# Changing a nanobody against the Cdc45 homolog of Saccharolobus solfataricus

The target was the cell division control protein 45 homolog from Saccharolobus solfataricus.

Target sequence: MVKRNSKEIVMEVFLGEPNNQEIREVVRNVYSKDNLCLSAYYSIEPILFSFIISKNTKNSFTLSFIPEECETQIRLDANGKWIIDNKKKYFLGQNSFCSYLPITAEDVLPIVSCIITSTILDRRSLSEWELETIREMEKFDMTIEKNLKIPAYKTLPAFLSLMFSLDPYIPGISGNRENAISLIREVNASEISKLEDLNESQLNTLLFRIISTIVKENPKFTRDDIITDRFFYLDYDILELAFSLIYSFDTIGSNEILQFVLSSSYAEALISRFRQTLSKGFSINSIENKQSYYIVETSNLTSPLLAQIILLQLQKIRRDKMIVIRDNDRLFTSRFFIPSVKKEGLIKIDDRVKNLIGI

Starting nanobody sequence: EVQLVESGGGLVQPGGSLRLSCAASGFTFSSYAMYWYRQAPGKGRELVAGISSGGSTYYADSVKGRFTISRDNAKNTLYLQMNSLRPEDTAVYYCATYTIEGDKVTIYWGQGTLVTVSS

In silico complex, binder last:
Amino acid sequence: MVKRNSKEIVMEVFLGEPNNQEIREVVRNVYSKDNLCLSAYYSIEPILFSFIISKNTKNSFTLSFIPEECETQIRLDANGKWIIDNKKKYFLGQNSFCSYLPITAEDVLPIVSCIITSTILDRRSLSEWELETIREMEKFDMTIEKNLKIPAYKTLPAFLSLMFSLDPYIPGISGNRENAISLIREVNASEISKLEDLNESQLNTLLFRIISTIVKENPKFTRDDIITDRFFYLDYDILELAFSLIYSFDTIGSNEILQFVLSSSYAEALISRFRQTLSKGFSINSIENKQSYYIVETSNLTSPLLAQIILLQLQKIRRDKMIVIRDNDRLFTSRFFIPSVKKEGLIKIDDRVKNLIGI
Amino acid sequence: EVQLVESGGGLVQPGGSLRLSCAASGFTFSSYAMYWYRQAPGKGRELVAGISSGGSTYYADSVKGRFTISRDNAKNTLYLQMNSLRPEDTAVYYCATYTIEGDKVTIYWGQGTLVTVSS
Repeated sequence: MVKRNSKEIVMEVFLGEPNNQEIREVVRNVYSKDNLCLSAYYSIEPILFSFIISKNTKNSFTLSFIPEECETQIRLDANGKWIIDNKKKYFLGQNSFCSYLPITAEDVLPIVSCIITSTILDRRSLSEWELETIREMEKFDMTIEKNLKIPAYKTLPAFLSLMFSLDPYIPGISGNRENAISLIREVNASEISKLEDLNESQLNTLLFRIISTIVKENPKFTRDDIITDRFFYLDYDILELAFSLIYSFDTIGSNEILQFVLSSSYAEALISRFRQTLSKGFSINSIENKQSYYIVETSNLTSPLLAQIILLQLQKIRRDKMIVIRDNDRLFTSRFFIPSVKKEGLIKIDDRVKNLIGI
Repeated sequence: EVQLVESGGGLVQPGGSLRLSCAASGFTFSSYAMYWYRQAPGKGRELVAGISSGGSTYYADSVKGRFTISRDNAKNTLYLQMNSLRPEDTAVYYCATYTIEGDKVTIYWGQGTLVTVSS
């Protein structure tokens, strides 16, 4: 019996599952344009999507952050993600724009990095469609395994992997060298041991300590939040690379994303810069909730976007206001939070900027 | 109005040499990094070499020691000297650059020049 109330029909058409084959065809048609102009919002995912497409256009490609300037548009609203092309709208739900790109050997790394970055920024799990898309990359030697959601757990000393963990953020451990070392000693492991090398007893003790610490701030955190699908390509840990991309995008700008898309070996520079920054240690010292922004006092954490990612996990903020970092006597944010300023990377909050953004 | 026009492609025997040129117009050439890409049949475009506005160079491992990128800012021309050519170098070679201006990032591609390495 068909329901007279069209709620079920509306939810399937409007708020239900995307038509993935139709969206894939739209993306293919966008590739075929000789001169492509694409309007997007200022964020890592639309920028990665756009730059990957640009490698395959015939003549020129323009990415514009001016709304509706181009006939091809990628948008985000309260319902999810949209592609607009030739005045038609295509709903993606929460799926990454990059999950609809053609997969070639040359683009595996930027595509998978885009998908994983999208899940971090959106604070969500991979969809079934996104996971199926990444599994297609196994023919190009993508490695997929269920394991620790801790960066570089195969390659770094365990205390560094713990110290570098931003999602999950581990209170008292993330950014804290001495406490990360102490935790590794508590589970009877060597400071030079890798997390991958822990035996079952050591691992279970470690996970108990981590979960016990996190649940004090997030009571719903479970083992399923720290044992997840992990992705590796050309020896890169895609989780670590995704955070390295977020850091360089937020602190330096979209040119870092372009360099990565144009040359996948740029991943080494991104990861090295991120590791060097994190190795100094960092802390979030206090939060002030102002009318139109949060002031976050930090030591050595210069990315307002990374601070947002951490503070949302700790349930200390909502995604409703921009982040302003105070580091000693410096007060700044990034273009991600005030894109109208049109300056890439970090933006000092001075009188000129306050006037431009009305604060 | 930005135009990139490649030339110098052709058929060459293994071990031979070619010099590609890219004539650039419609922008301040000396201010921008320039790139050579190539696309073999059935494959995506891959970076071959790059040269910054200041003259710093980059090469893909597959061409290092065999190819040399250079630029002549007075003539608005980018070059790729290709030596010791191999059949796997067969591809369409593209010149590229990009501009970043406030709200816009634009990437420009040339039309390509075919290089065939075959006996």

All structures and changes in binding described here were predicted, not measured.

## 1. Positions 103 and 106

In silico, changing binder Asp103 to Tyr and Thr106 to Asn, both in the CDR3 loop (numbering is sequential along each chain), lowered affinity relative to the starting design. Asn106 preserved the hydrogen bond to target Thr62. Tyr103 gained one to the backbone of target Ser340 but gave up the aspartate's salt bridges with target Arg335 and Lys342. Removing a negative charge beside these basic residues was the likelier cost.

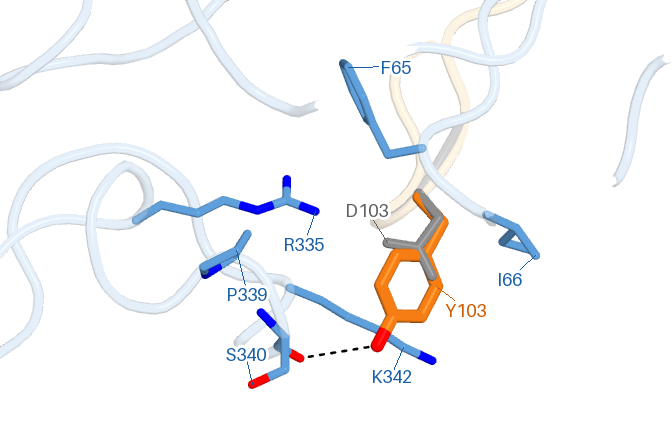
Binder Asp103 (gray) to Tyr (orange), with target residues including Arg335, Ser340 and Lys342 in blue. Each close-up shows one of several predicted models, with close polar atoms joined by dashes; the description keeps to bonds found in a majority of the models.

## 2. Positions 102 and 103

Gly102 to Trp and Asp103 to Trp in the binder were expected to lower affinity compared with the starting design. Trp102 lay against target Val341 and Lys342, but position 103 again lost its salt bridges, and binder Lys104 lost its own with target Glu69. Aromatic bulk apparently could not replace charge pairing.

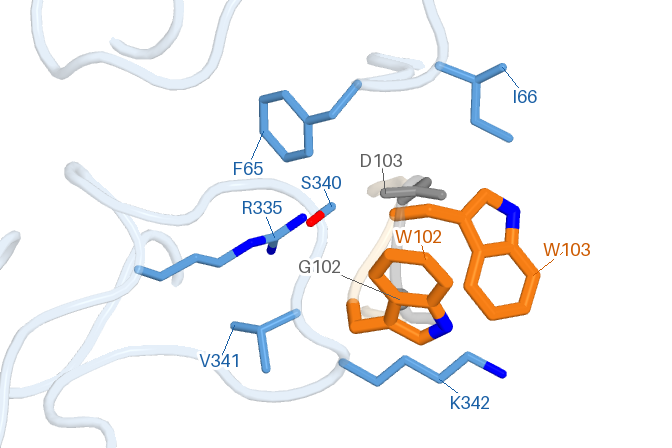
Binder Gly102 to Trp and Asp103 to Trp, with target Arg335, Val341 and Lys342.

## 3. Positions 96 and 105

With binder Ala96 to Val and Val105 to Ile, the prediction was much stronger binding, and this candidate became the running best. Position 96 made no lasting target contact in either form. Ile105 kept the backbone hydrogen bond with target Leu63 and extended its packing from target Phe51 to Leu63, Phe65 and Leu258. The extra carbon plausibly filled this hydrophobic patch better, although Val96 may have contributed indirectly.

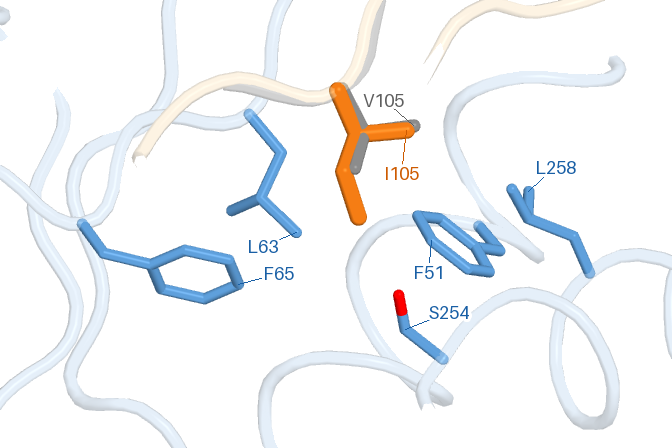
Binder Val105 to Ile, with target Phe51, Leu63, Phe65 and Leu258.

## 4. Position 106

The candidate with binder Thr106 to Val showed far poorer predicted binding than the running best. Threonine had only grazed target Phe61 and Thr62, whereas valine rested against Thr62, so these contacts hardly explained the drop. The two side chains are similar in shape, which pointed to the missing hydroxyl; Thr106 had hydrogen-bonded to target Thr62 in the starting model.

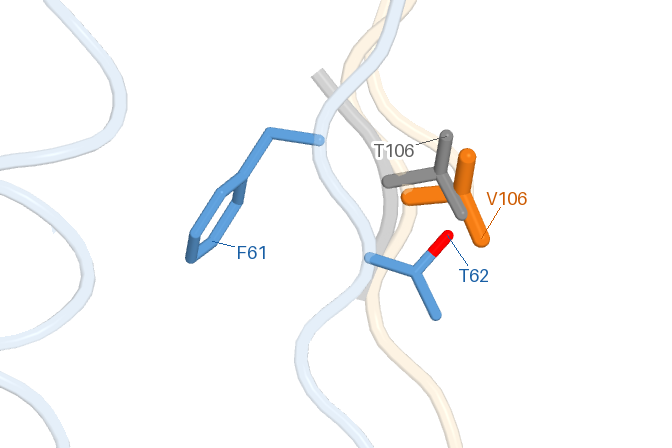
Binder Thr106 to Val, with target Phe61 and Thr62.

## 5. Positions 47 and 52

With Leu47 to Phe and Ser52 to Tyr, the binder was predicted to bind about equally well, and the running best stood. Framework Phe47 reproduced the leucine's contacts with target Glu106 and Ser263. In CDR2, where serine had only brushed target Gln259, Tyr52 packed against Gln259 and Tyr266 and hydrogen-bonded to Ser263. A larger footprint brought no clear gain.

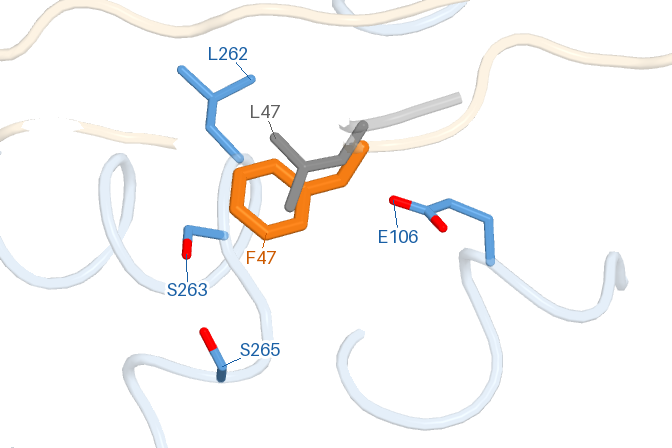
Binder Leu47 to Phe, with target Glu106, Leu262 and Ser263.

## 6. Positions 37, 52 and 104

Following Tyr37 to Phe, Ser52 to Phe and Lys104 to Arg, the binder was computed to bind far more weakly than the running best. Framework position 37 lost its contact with target Lys55 and, lacking a hydroxyl, its hydrogen bond to the backbone of target Leu262. Phe52 leaned on target Gln259, and Arg104 kept the salt bridge with target Glu69. Position 37 showed the most obvious loss, but the cause was not isolated.

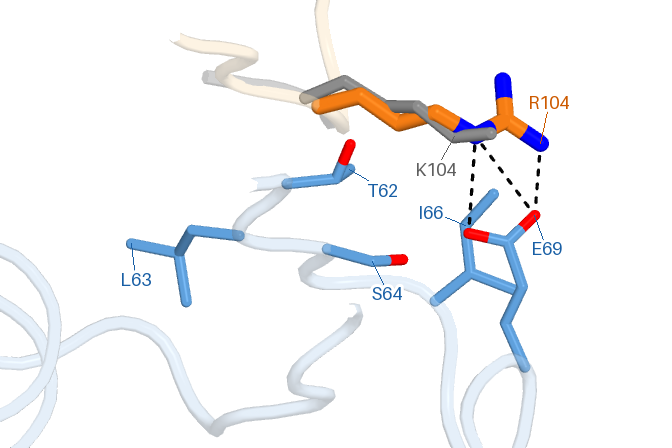
Binder Lys104 to Arg, with target Thr62, Ser64 and Glu69.

## 7. Positions 37, 44, 47 and 100

In silico, binder Tyr37 to Phe, Gly44 to Glu, Leu47 to Phe and Ile100 to Arg together improved affinity over the running best, and all were carried forward. Ile100 had lain against target Asn255, Leu258 and Glu344. Arginine seemed better suited to this partly polar site, forming a salt bridge with Glu344 and a hydrogen bond to target Ser254.

In the framework, Glu44 newly reached target Thr104, and both phenylalanines touched target Leu262. Phe37 again lacked the hydrogen bond, so that loss was tolerable in this combination.

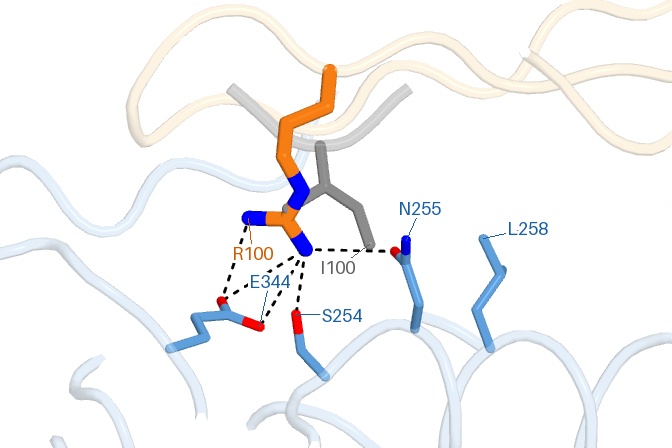
Binder Ile100 to Arg, with target Ser254, Asn255, Leu258 and Glu344.

## 8. Positions 13, 49 and 77

Gln13 to Lys, Ala49 to Ser and Thr77 to Ser in the binder were expected to leave affinity roughly intact, and the candidate was not kept. None of these framework positions held the target steadily before or after, consistent with the neutral result.

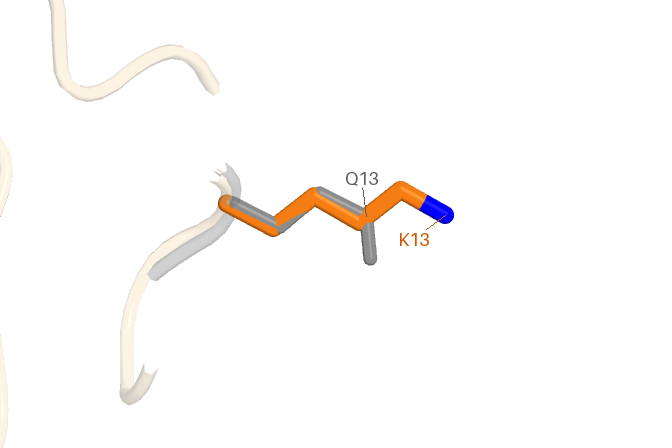
Binder Gln13 to Lys, with no target residue near enough to draw.

## 9. Position 104

For binder Lys104 to Tyr, the prediction was weaker binding than the running best. The ring added packing against target Ser64 and Ile66, but the salt bridge with target Glu69 became a hydrogen bond. Because this change came alone, it suggested that a positive charge mattered more here than added surface.

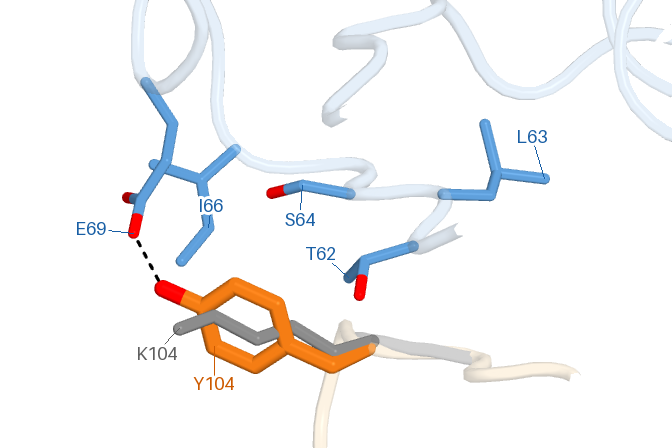
Binder Lys104 to Tyr, with target Ser64, Ile66 and Glu69.

## 10. Positions 13, 52 and 104

The candidate with binder Gln13 to Lys, Ser52 to Tyr and Lys104 to Arg showed essentially unchanged predicted binding and was set aside. Arg104 retained the salt bridge with target Glu69 and also touched target Ile66, while Lys13 stayed out of the interface. Tyr52 again reached target Gln259, Ser263 and Tyr266 without evident benefit.

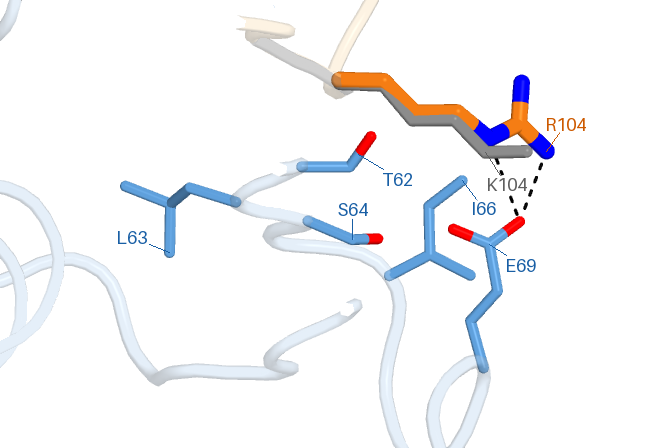
Binder Lys104 to Arg, with target Thr62, Ile66 and Glu69.

## 11. Positions 52 and 104

With Ser52 to Phe and Lys104 to Arg, the binder was predicted to bind about as well as the running best, which stayed in place. Phe52 added packing against target Gln259 and Tyr266, and Arg104 still paired with target Glu69. Both changes had appeared in candidate 6, so that large drop probably depended on the combination or the surrounding sequence.

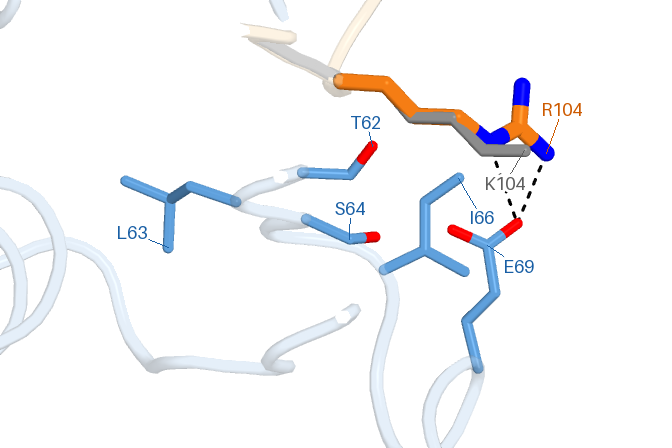
Binder Lys104 to Arg, with target Ile66 and Glu69.

## 12. Position 50

Following Gly50 to Ala, the binder was computed to bind about as strongly as before, leaving the running best unchanged. Glycine had made no stable target contact, and the new methyl group in CDR2 only skimmed target Ser263, probably too lightly to matter.

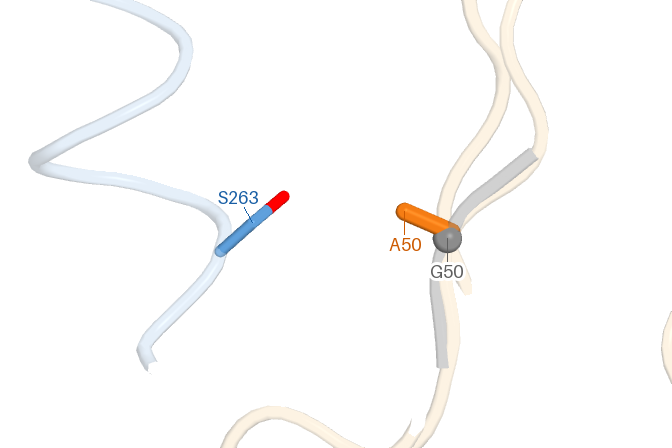
Binder Gly50 to Ala, with target Ser263.

## 13. Positions 34, 49, 50 and 58

In silico, binder Met34 to Ala, Ala49 to Ser, Gly50 to Ala and Tyr58 to Trp raised affinity, giving a new running best. Trp58 lay against target Tyr266, as the tyrosine had. Ala50 brushed target Ser263, and positions 34 and 49 stayed off the target. Ser49 and Ala50 had each appeared in neutral candidates, so the broader ring at 58 or an indirect effect of Ala34 seemed likelier causes, though the contacts did not settle this.

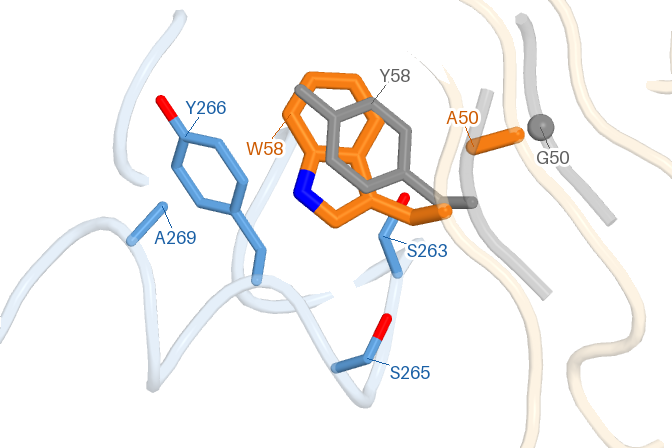
Binder Tyr58 to Trp and Gly50 to Ala, with target Ser263, Ser265, Tyr266 and Ala269.

## 14. Positions 100, 105 and 106

Arg100 to Lys, Ile105 to Val and Thr106 to Tyr in the binder were expected to lower affinity sharply from the running best. Lys100 kept the salt bridge with target Glu344 but lost the arginine's hydrogen bonds to target Ser254 and Asn255. Tyr106 traded a hydrogen bond to target Thr62 for packing. Valine and isoleucine at 105 contacted the same target residues here, Phe51 and Leu63. Any of these changes could have contributed.

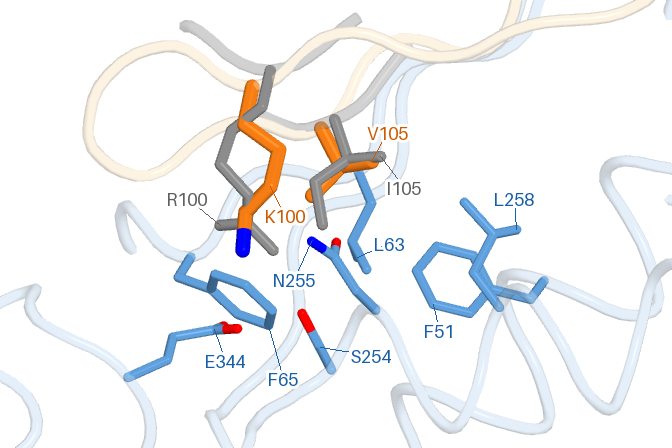
Binder Ile105 to Val and Arg100 to Lys, with target Phe51, Leu63, Ser254, Asn255 and Glu344.

## What the target wanted from a binder

Candidate 13 was the overall best, combining the changes from candidates 3, 7 and 13. Its interface was confidently modelled, and its predicted binding was far better than the starting design's.

Final sequence: EVQLVESGGGLVQPGGSLRLSCAASGFTFSSYAAYWFRQAPGKEREFVSAISSGGSTWYADSVKGRFTISRDNAKNTLYLQMNSLRPEDTAVYYCVTYTREGDKITIYWGQGTLVTVSS

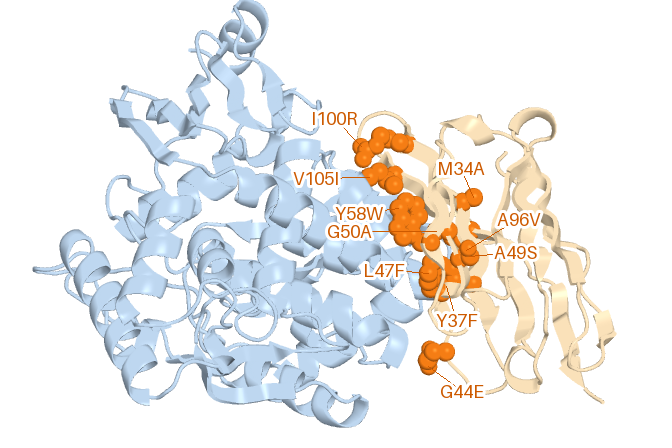
The final complex, with the target pale blue, the binder pale orange and side chains that differ from the start as orange spheres.

The predictions favored an interface built around CDR3, with binder positions 103, 105 and 107 bonded backbone to backbone with target Phe65, Leu63 and Phe61. Complementary charges accompanied this pairing: binder Arg100 with target Glu344, binder Asp103 with target Arg335, and binder Lys104 or Arg104 with target Glu69. The best candidates also had hydrophobic Ile105 against target Phe51 and small, polar Thr106 beside target Thr62.

Outside CDR3, the favored design placed binder Phe37 and Phe47 against target Leu262 and binder Trp58 against target Tyr266, although none was tested alone. Aromatics at binder position 52 brought no clear gain. The predictions argued against replacing the binder's charges at 103 or 104 with rings, or its Thr106 with valine, even when new packing appeared.